# Fitting an antibody to the charged and oily face of ParE

The surface in question here mixes two kinds of chemistry. Lysines, arginines and glutamates sit right beside isoleucines and leucines, with a strand running next to helices. A binder has to cover the oily groups without stranding a charge away from water, and find partners for any backbone it buries.

The target is ParE, the toxin of a type II toxin-antitoxin system (parDE) from Bacillota, and the binder is an antibody Fv. All structures and binding effects here are computed, and would need experiments to confirm them.

Target sequence: MRIEISRQAEKDLAKIEMPIRKRIIKELLDLENSLAGKDIKKLKGEIDRWRLRVGDYHIIMTIDQDKVIILVLHIGHRREIYR

Starting binder: VH: QVQLVQSGAEVKKPGSSVKVSCKASGGTLYNYEVGWVRQAPGQGLEWVGSVTPKFGTPNYARKFQGRVTITADKSSNIAYMELTSLRFEDTAVYYCARALDDDDDDDDSSVLFEMGVWGQGTTVTVSS VL: QSALTQPPSASGSPGQSVTISCTGTYNDGIKINRVSWYQQHAGKVPKLMIFESDERPSGVPDRFSGSKSGNTASLTVSGLQAEDEADYYCSSLDYAELILVFGGGTKLTVL

Binder residues carry HC or LC for the heavy or light chain, and residues without a prefix belong to the target. Numbering is sequential along each chain. Each variant is built on the baseline, the best design so far, and compared with it.

## 1. HC F113Y and LC L98P

Q: HC F113 grazes A14, and LC L98 packs against A14 and R21. Would predicted binding be better or worse after HC F113Y and LC L98P?

A: Far worse, apparently, and no reliable pose emerges. Proline may distort CDR-L3 and remove useful packing, but the two mutations cannot be separated.

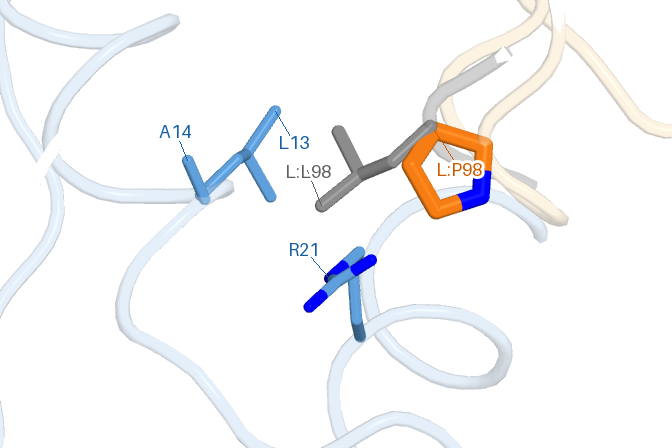
LC L98P beside L13, A14 and R21, with the old side chain gray, the new one orange and target residues blue. Each close-up shows one of several predicted models, with close polar atoms joined by dashes; some don't hold up in repeat predictions, and the text doesn't count them.

## 2. HC E114A

Q: HC E114 forms a salt bridge with R7 but sits near the like-charged E10. Would dropping HC E114A from the panel mean missing a better binder?

A: No, it is predicted to bind about the same. Alanine makes no lasting contact, the pose shifts, and packing on R7 and I5 is lost elsewhere. Relief from repulsion may offset the lost attraction.

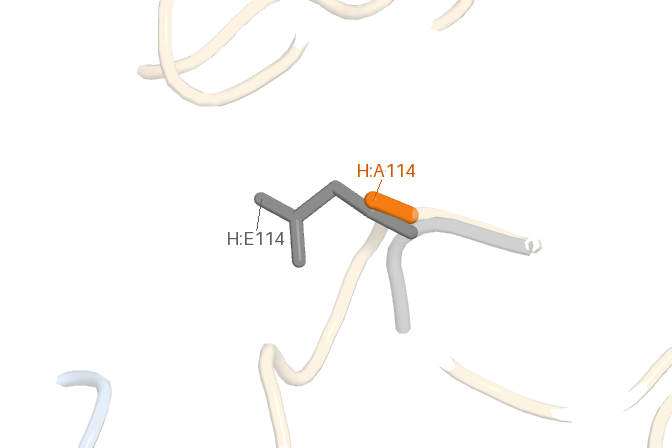
HC E114A, with the old binder laid onto the new pose and no target residue near enough to draw.

## 3. LC A96V

Q: LC A96 packs against K22 and I25, and its backbone hydrogen-bonds to R21. Does LC A96V increase, decrease or preserve predicted binding?

A: It increases it, and the variant becomes the baseline. Valine keeps the same partners, although LC E97 loses its salt bridge to K22. The branched side chain probably fits more snugly against I25 and the hydrocarbon stem of K22.

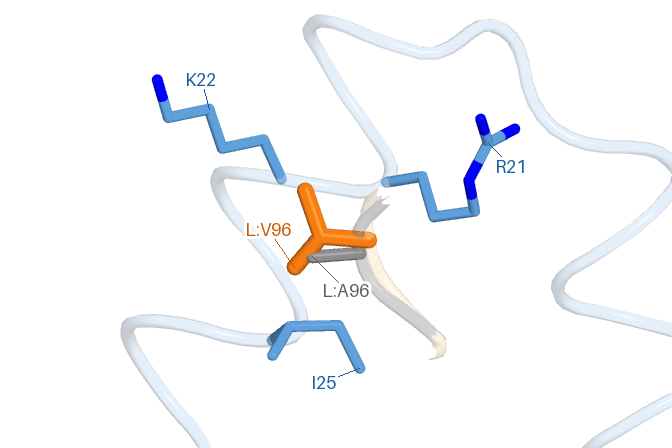
LC A96V with R21, K22 and I25.

## 4. HC S109D

Q: HC S109 only brushes K11 and K15. What effect does HC S109D have on computed affinity?

A: None discernible, so the baseline stays. Despite the nearby lysines, the aspartate finds no steady partner and probably remains in water.

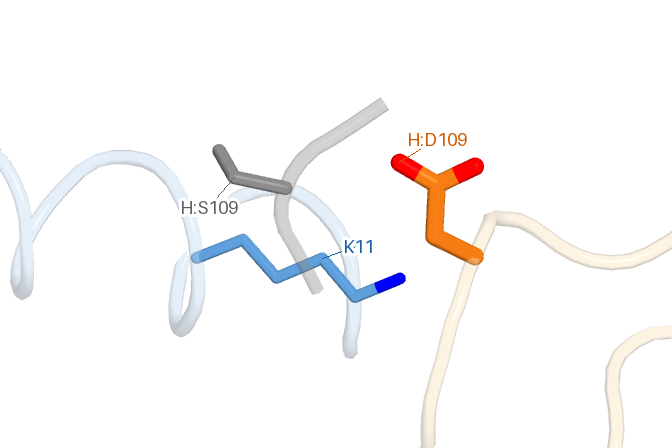
HC S109D near K11, with the old binder laid onto the new pose.

## 5. LC L93N

Q: LC L93 packs against E10. What does LC L93N do to modelled binding?

A: It enhances it, and the mutation is carried forward. Asparagine hydrogen-bonds to E10, which plausibly suits a carboxylate better than a purely oily neighbor does.

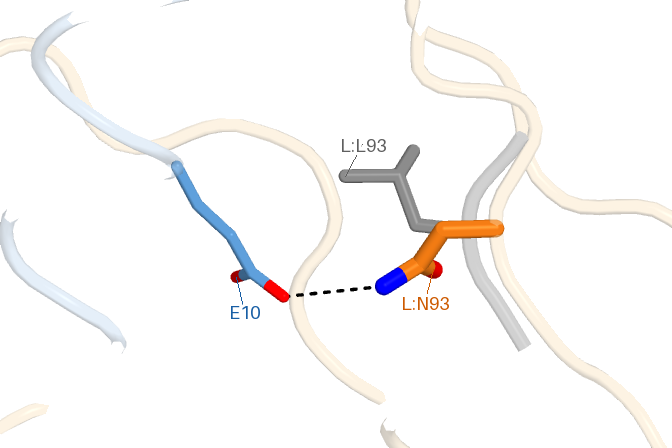
LC L93N next to E10.

## 6. HC S109D and LC L98M

Q: HC S109 lightly touches K11 and A14, while LC L98 rests on A14 and R21. Is the variant with HC S109D and LC L98M expected to bind worse?

A: No, better, and both mutations join the baseline. Methionine keeps leucine's contacts and also reaches L13, while HC S110 and HC L112 gain packing on K11 and E10. The aspartate again has no steady partner. Since it was neutral alone on an earlier baseline, the flexible methionine is the likelier contributor.

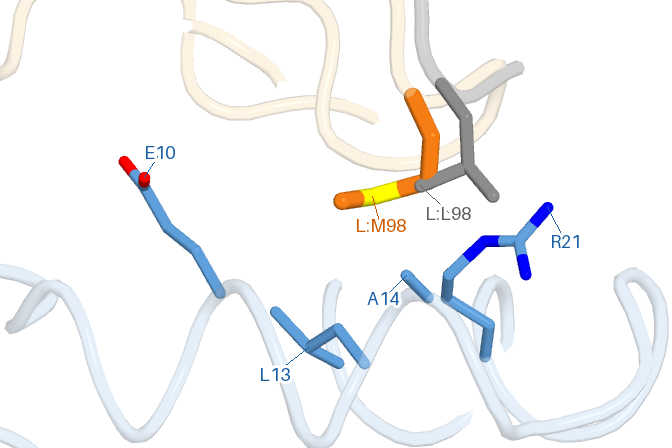
LC L98M among E10, L13, A14 and R21.

## 7. LC G29K

Q: LC G29 skims I25 and L29. Would predicted binding be better or worse after LC G29K?

A: Much worse. Lysine makes little contact with either residue, and CDR-H3 loses contacts with K11 and E10. The local contacts don't explain so large a drop, though CDR-L1 may need glycine's backbone freedom.

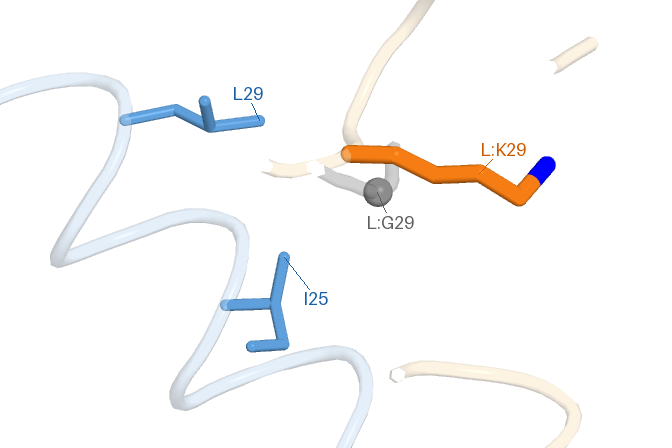
LC G29K near I25 and L29.

## 8. HC D105Y and LC M98D

Q: HC D105 forms a salt bridge with K11, and LC M98 packs against L13, A14 and R21. Would skipping HC D105Y with LC M98D mean missing a better binder?

A: No, predicted binding falls sharply, with no trustworthy pose. The pair removes a salt-bridging acid and puts a charge where a nonpolar side chain sat. Either could be costly.

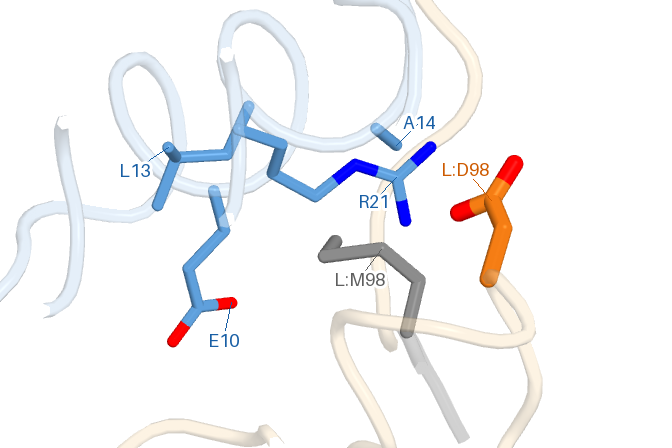
LC M98D with E10, L13, A14 and R21.

## 9. LC Y26H and LC N93H

Q: LC Y26 hydrogen-bonds to E32, and LC N93 to E10. Do LC Y26H and LC N93H increase, decrease or preserve predicted binding?

A: They decrease it greatly, and the complex cannot be placed with confidence. Histidine can donate hydrogen bonds, but its reach and geometry may be unsuitable at one or both sites.

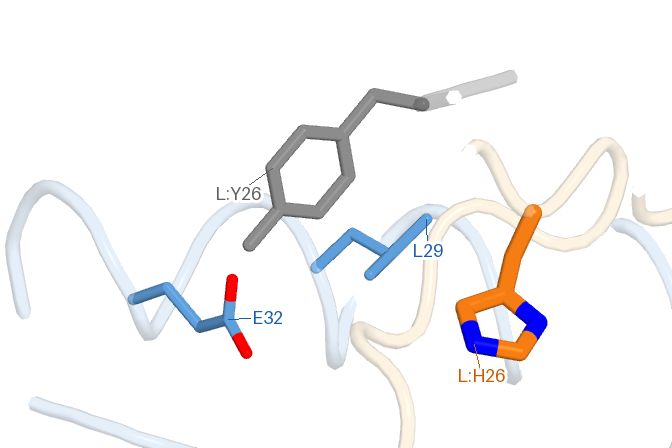
LC Y26H near L29 and E32, with the variant laid onto the earlier pose.

## 10. LC N93L

Q: LC N93 donates a hydrogen bond to E10. What effect does the reversion LC N93L have on computed affinity?

A: Affinity decreases, so asparagine stays. Leucine only packs against E10, and HC D108 loses a salt bridge to K15. This agrees with variant 5 that E10 seems to prefer a polar partner here.

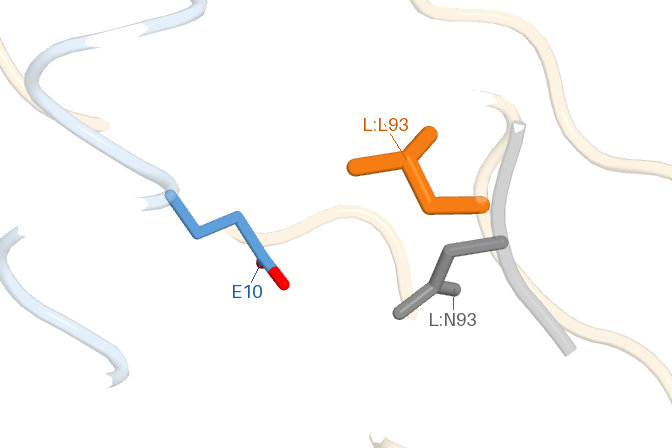
LC N93L next to E10.

## 11. LC R34V

Q: LC R34 hydrogen-bonds to the backbone of I5, forms a salt bridge with E10 and packs against R7 despite their like charges. What does LC R34V do to modelled binding?

A: It impairs it severely, leaving no dependable pose. Valine can supply neither polar interaction, and together these probably far outweigh any repulsion from R7.

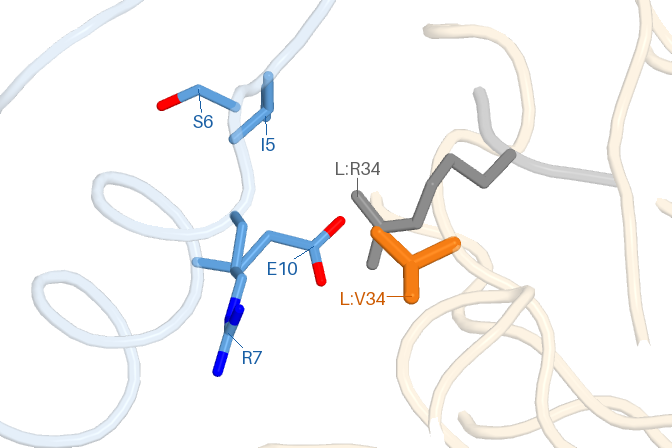
LC R34V with I5, S6, R7 and E10.

## 12. LC R34L and LC Y95G

Q: LC R34 links I5, R7 and E10. LC Y95 packs against I5, E10, L13 and I25, hydrogen-bonds to E10 and bonds to R21 through its backbone. Is the variant with LC R34L and LC Y95G expected to bind worse?

A: Yes, far worse. The pose shifts, with leucine lying against R7, E10 and K11 and glycine just grazing I25. The heavy chain gains packing on E17, M18 and P19 but loses salt bridges to K11 and K15. Removing two large, well-connected side chains probably unseats the binder.

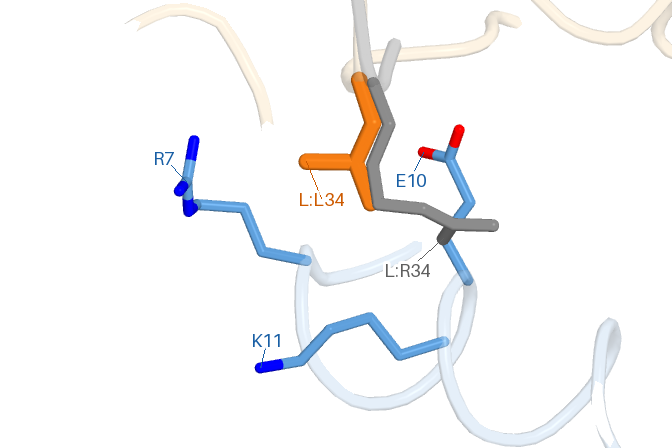
LC R34L with R7, E10 and K11, the old binder laid onto the new pose.

## 13. LC N33Q and LC N93L

Q: LC N33 packs against I5 and hydrogen-bonds to its backbone, while LC N93 bonds to E10. Would predicted binding be better or worse after LC N33Q and LC N93L?

A: Better, and both enter the baseline. Glutamine, one carbon longer, bonds to the backbone of both I3 and I5 and packs against E4 and I5. LC R34 gains a backbone bond to S6 and LC I30 gains packing on I25, although salt bridges to K11 and K15 disappear.

Leucine again just packs against E10. Because LC N93L alone scored as a loss on this same baseline, the gain points to glutamine's grip on the strand.

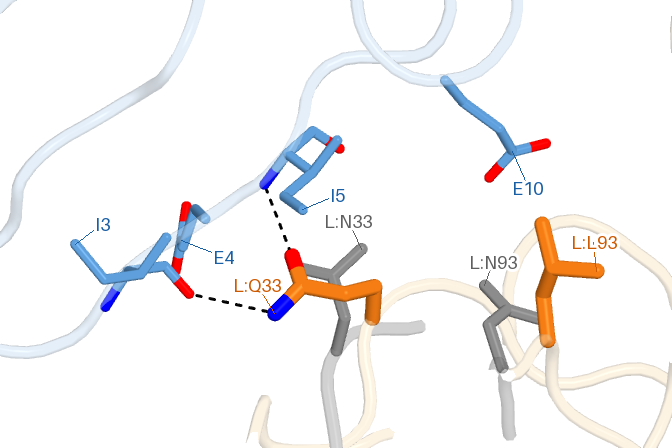
LC N33Q and LC N93L with I3, E4, I5 and E10.

## 14. LC G29D and LC L93F

Q: LC G29 grazes L29, and LC L93 packs against E10. Would leaving out LC G29D with LC L93F mean missing a better binder?

A: No, predicted binding declines steeply. Aspartate hardly engages I25 or L29, and phenylalanine holds no steady contact. A second charged replacement for this glycine fares badly, though the bulky ring may share the blame.

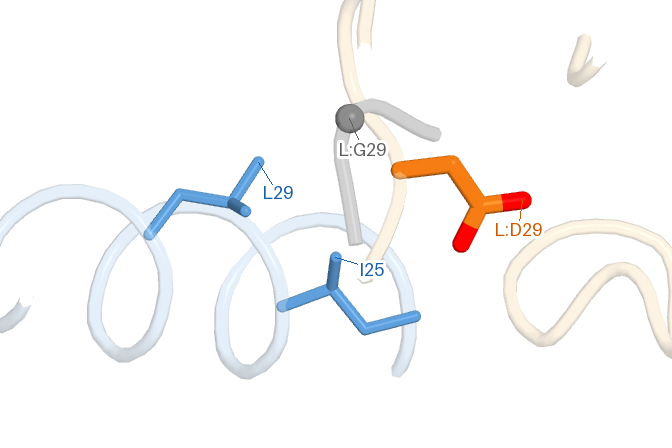
LC G29D near I25 and L29.

## 15. LC Y95F

Q: LC Y95 packs against I5, E10 and I25, with a side-chain hydrogen bond to E10 and a backbone one to R21. Does LC Y95F increase, decrease or preserve predicted binding?

A: It decreases it. Phenylalanine keeps the packing and the backbone bond, losing only the bond to E10. That makes a clean case that the hydroxyl contributes.

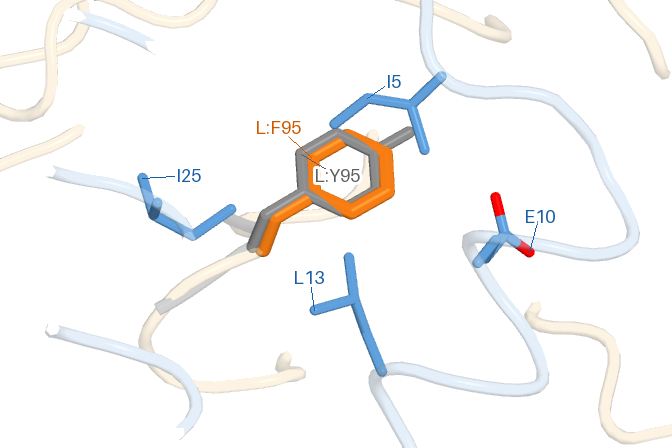
LC Y95F among I5, E10, L13 and I25.

## 16. HC E114Q and LC Y95A

Q: HC E114 pairs with R7, and LC Y95 contacts I5, E10, R21 and I25. What effect do HC E114Q and LC Y95A have on computed affinity?

A: Affinity drops heavily, and no credible pose is found. Removing the HC E114 charge was tolerated on the starting design, so the lost tyrosine is the main suspect, though it is not isolated here.

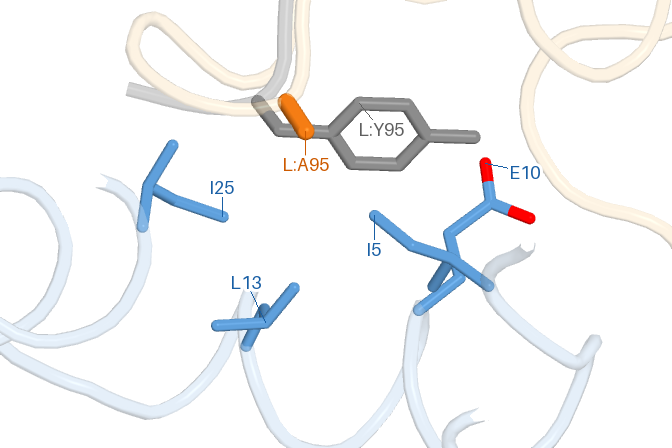
LC Y95A among I5, E10, L13 and I25.

## 17. HC L112F and LC Y95K

Q: HC L112 packs against R7, while LC Y95 spans I5, E10 and I25 and bonds to R21. What do HC L112F and LC Y95K do to modelled binding?

A: They impair it. Phenylalanine packs against E10, K11 and A14 instead of R7. Lysine touches I5 and forms a salt bridge with E10, but loses I25 and R21, and bonds to the backbone of I3 and S6 vanish elsewhere. The new salt bridge apparently cannot repay these combined losses.

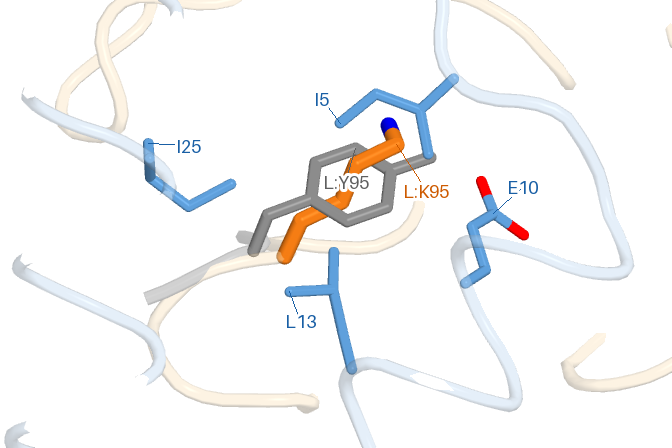
LC Y95K among I5, E10, L13 and I25.

## What ParE wants from a binder

The best design is variant 13, predicted to bind far better than the start, with a confidently modelled interface. It carries HC S109D, LC N33Q, LC A96V and LC L98M, with LC 93 back at leucine.

Final binder: VH: QVQLVQSGAEVKKPGSSVKVSCKASGGTLYNYEVGWVRQAPGQGLEWVGSVTPKFGTPNYARKFQGRVTITADKSSNIAYMELTSLRFEDTAVYYCARALDDDDDDDDDSVLFEMGVWGQGTTVTVSS VL: QSALTQPPSASGSPGQSVTISCTGTYNDGIKIQRVSWYQQHAGKVPKLMIFESDERPSGVPDRFSGSKSGNTASLTVSGLQAEDEADYYCSSLDYVEMILVFGGGTKLTVL

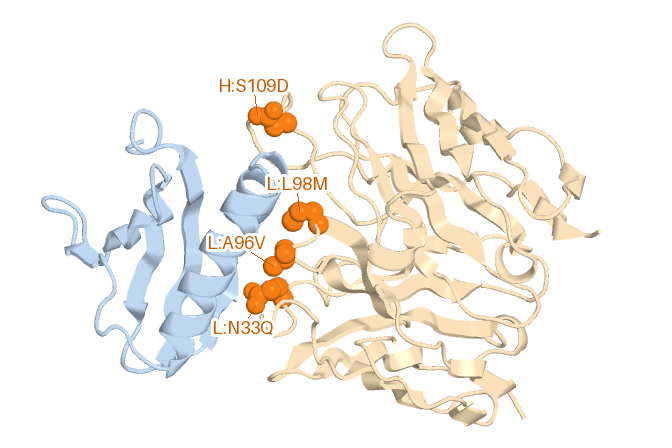
The final complex, with the target pale blue, the binder pale orange and side chains that differ from the start as orange spheres.

The predictions favor an interface carried mainly by the light chain. Glutamine at LC 33 and arginine at LC 34 hold the target's backbone from I3 to S6, and the arginine also pairs with E10. Tyrosine at LC 95 offers both a ring for the oily patch and a hydroxyl for E10. Asparagine at LC 93 is favored over leucine in direct comparisons, but is untested alongside LC Q33.

Around this core, the models favor nonpolar side chains: valine at LC 96 against K22 and I25, and probably methionine at LC 98 against A14 and R21. LC I30 covers I3, I25 and L29, and LC E52 pairs with R7, though neither is varied. Heavy-chain charges look more negotiable. HC D109 reaches K15 in the final model, yet neither adding it nor removing the HC E114 charge moves predicted binding alone.

The predictions argue against replacing LC R34 with a nonpolar residue, trimming LC Y95, or putting a charge in place of LC G29. Proline and aspartate at LC 98 also look risky, although both appear only in double mutants.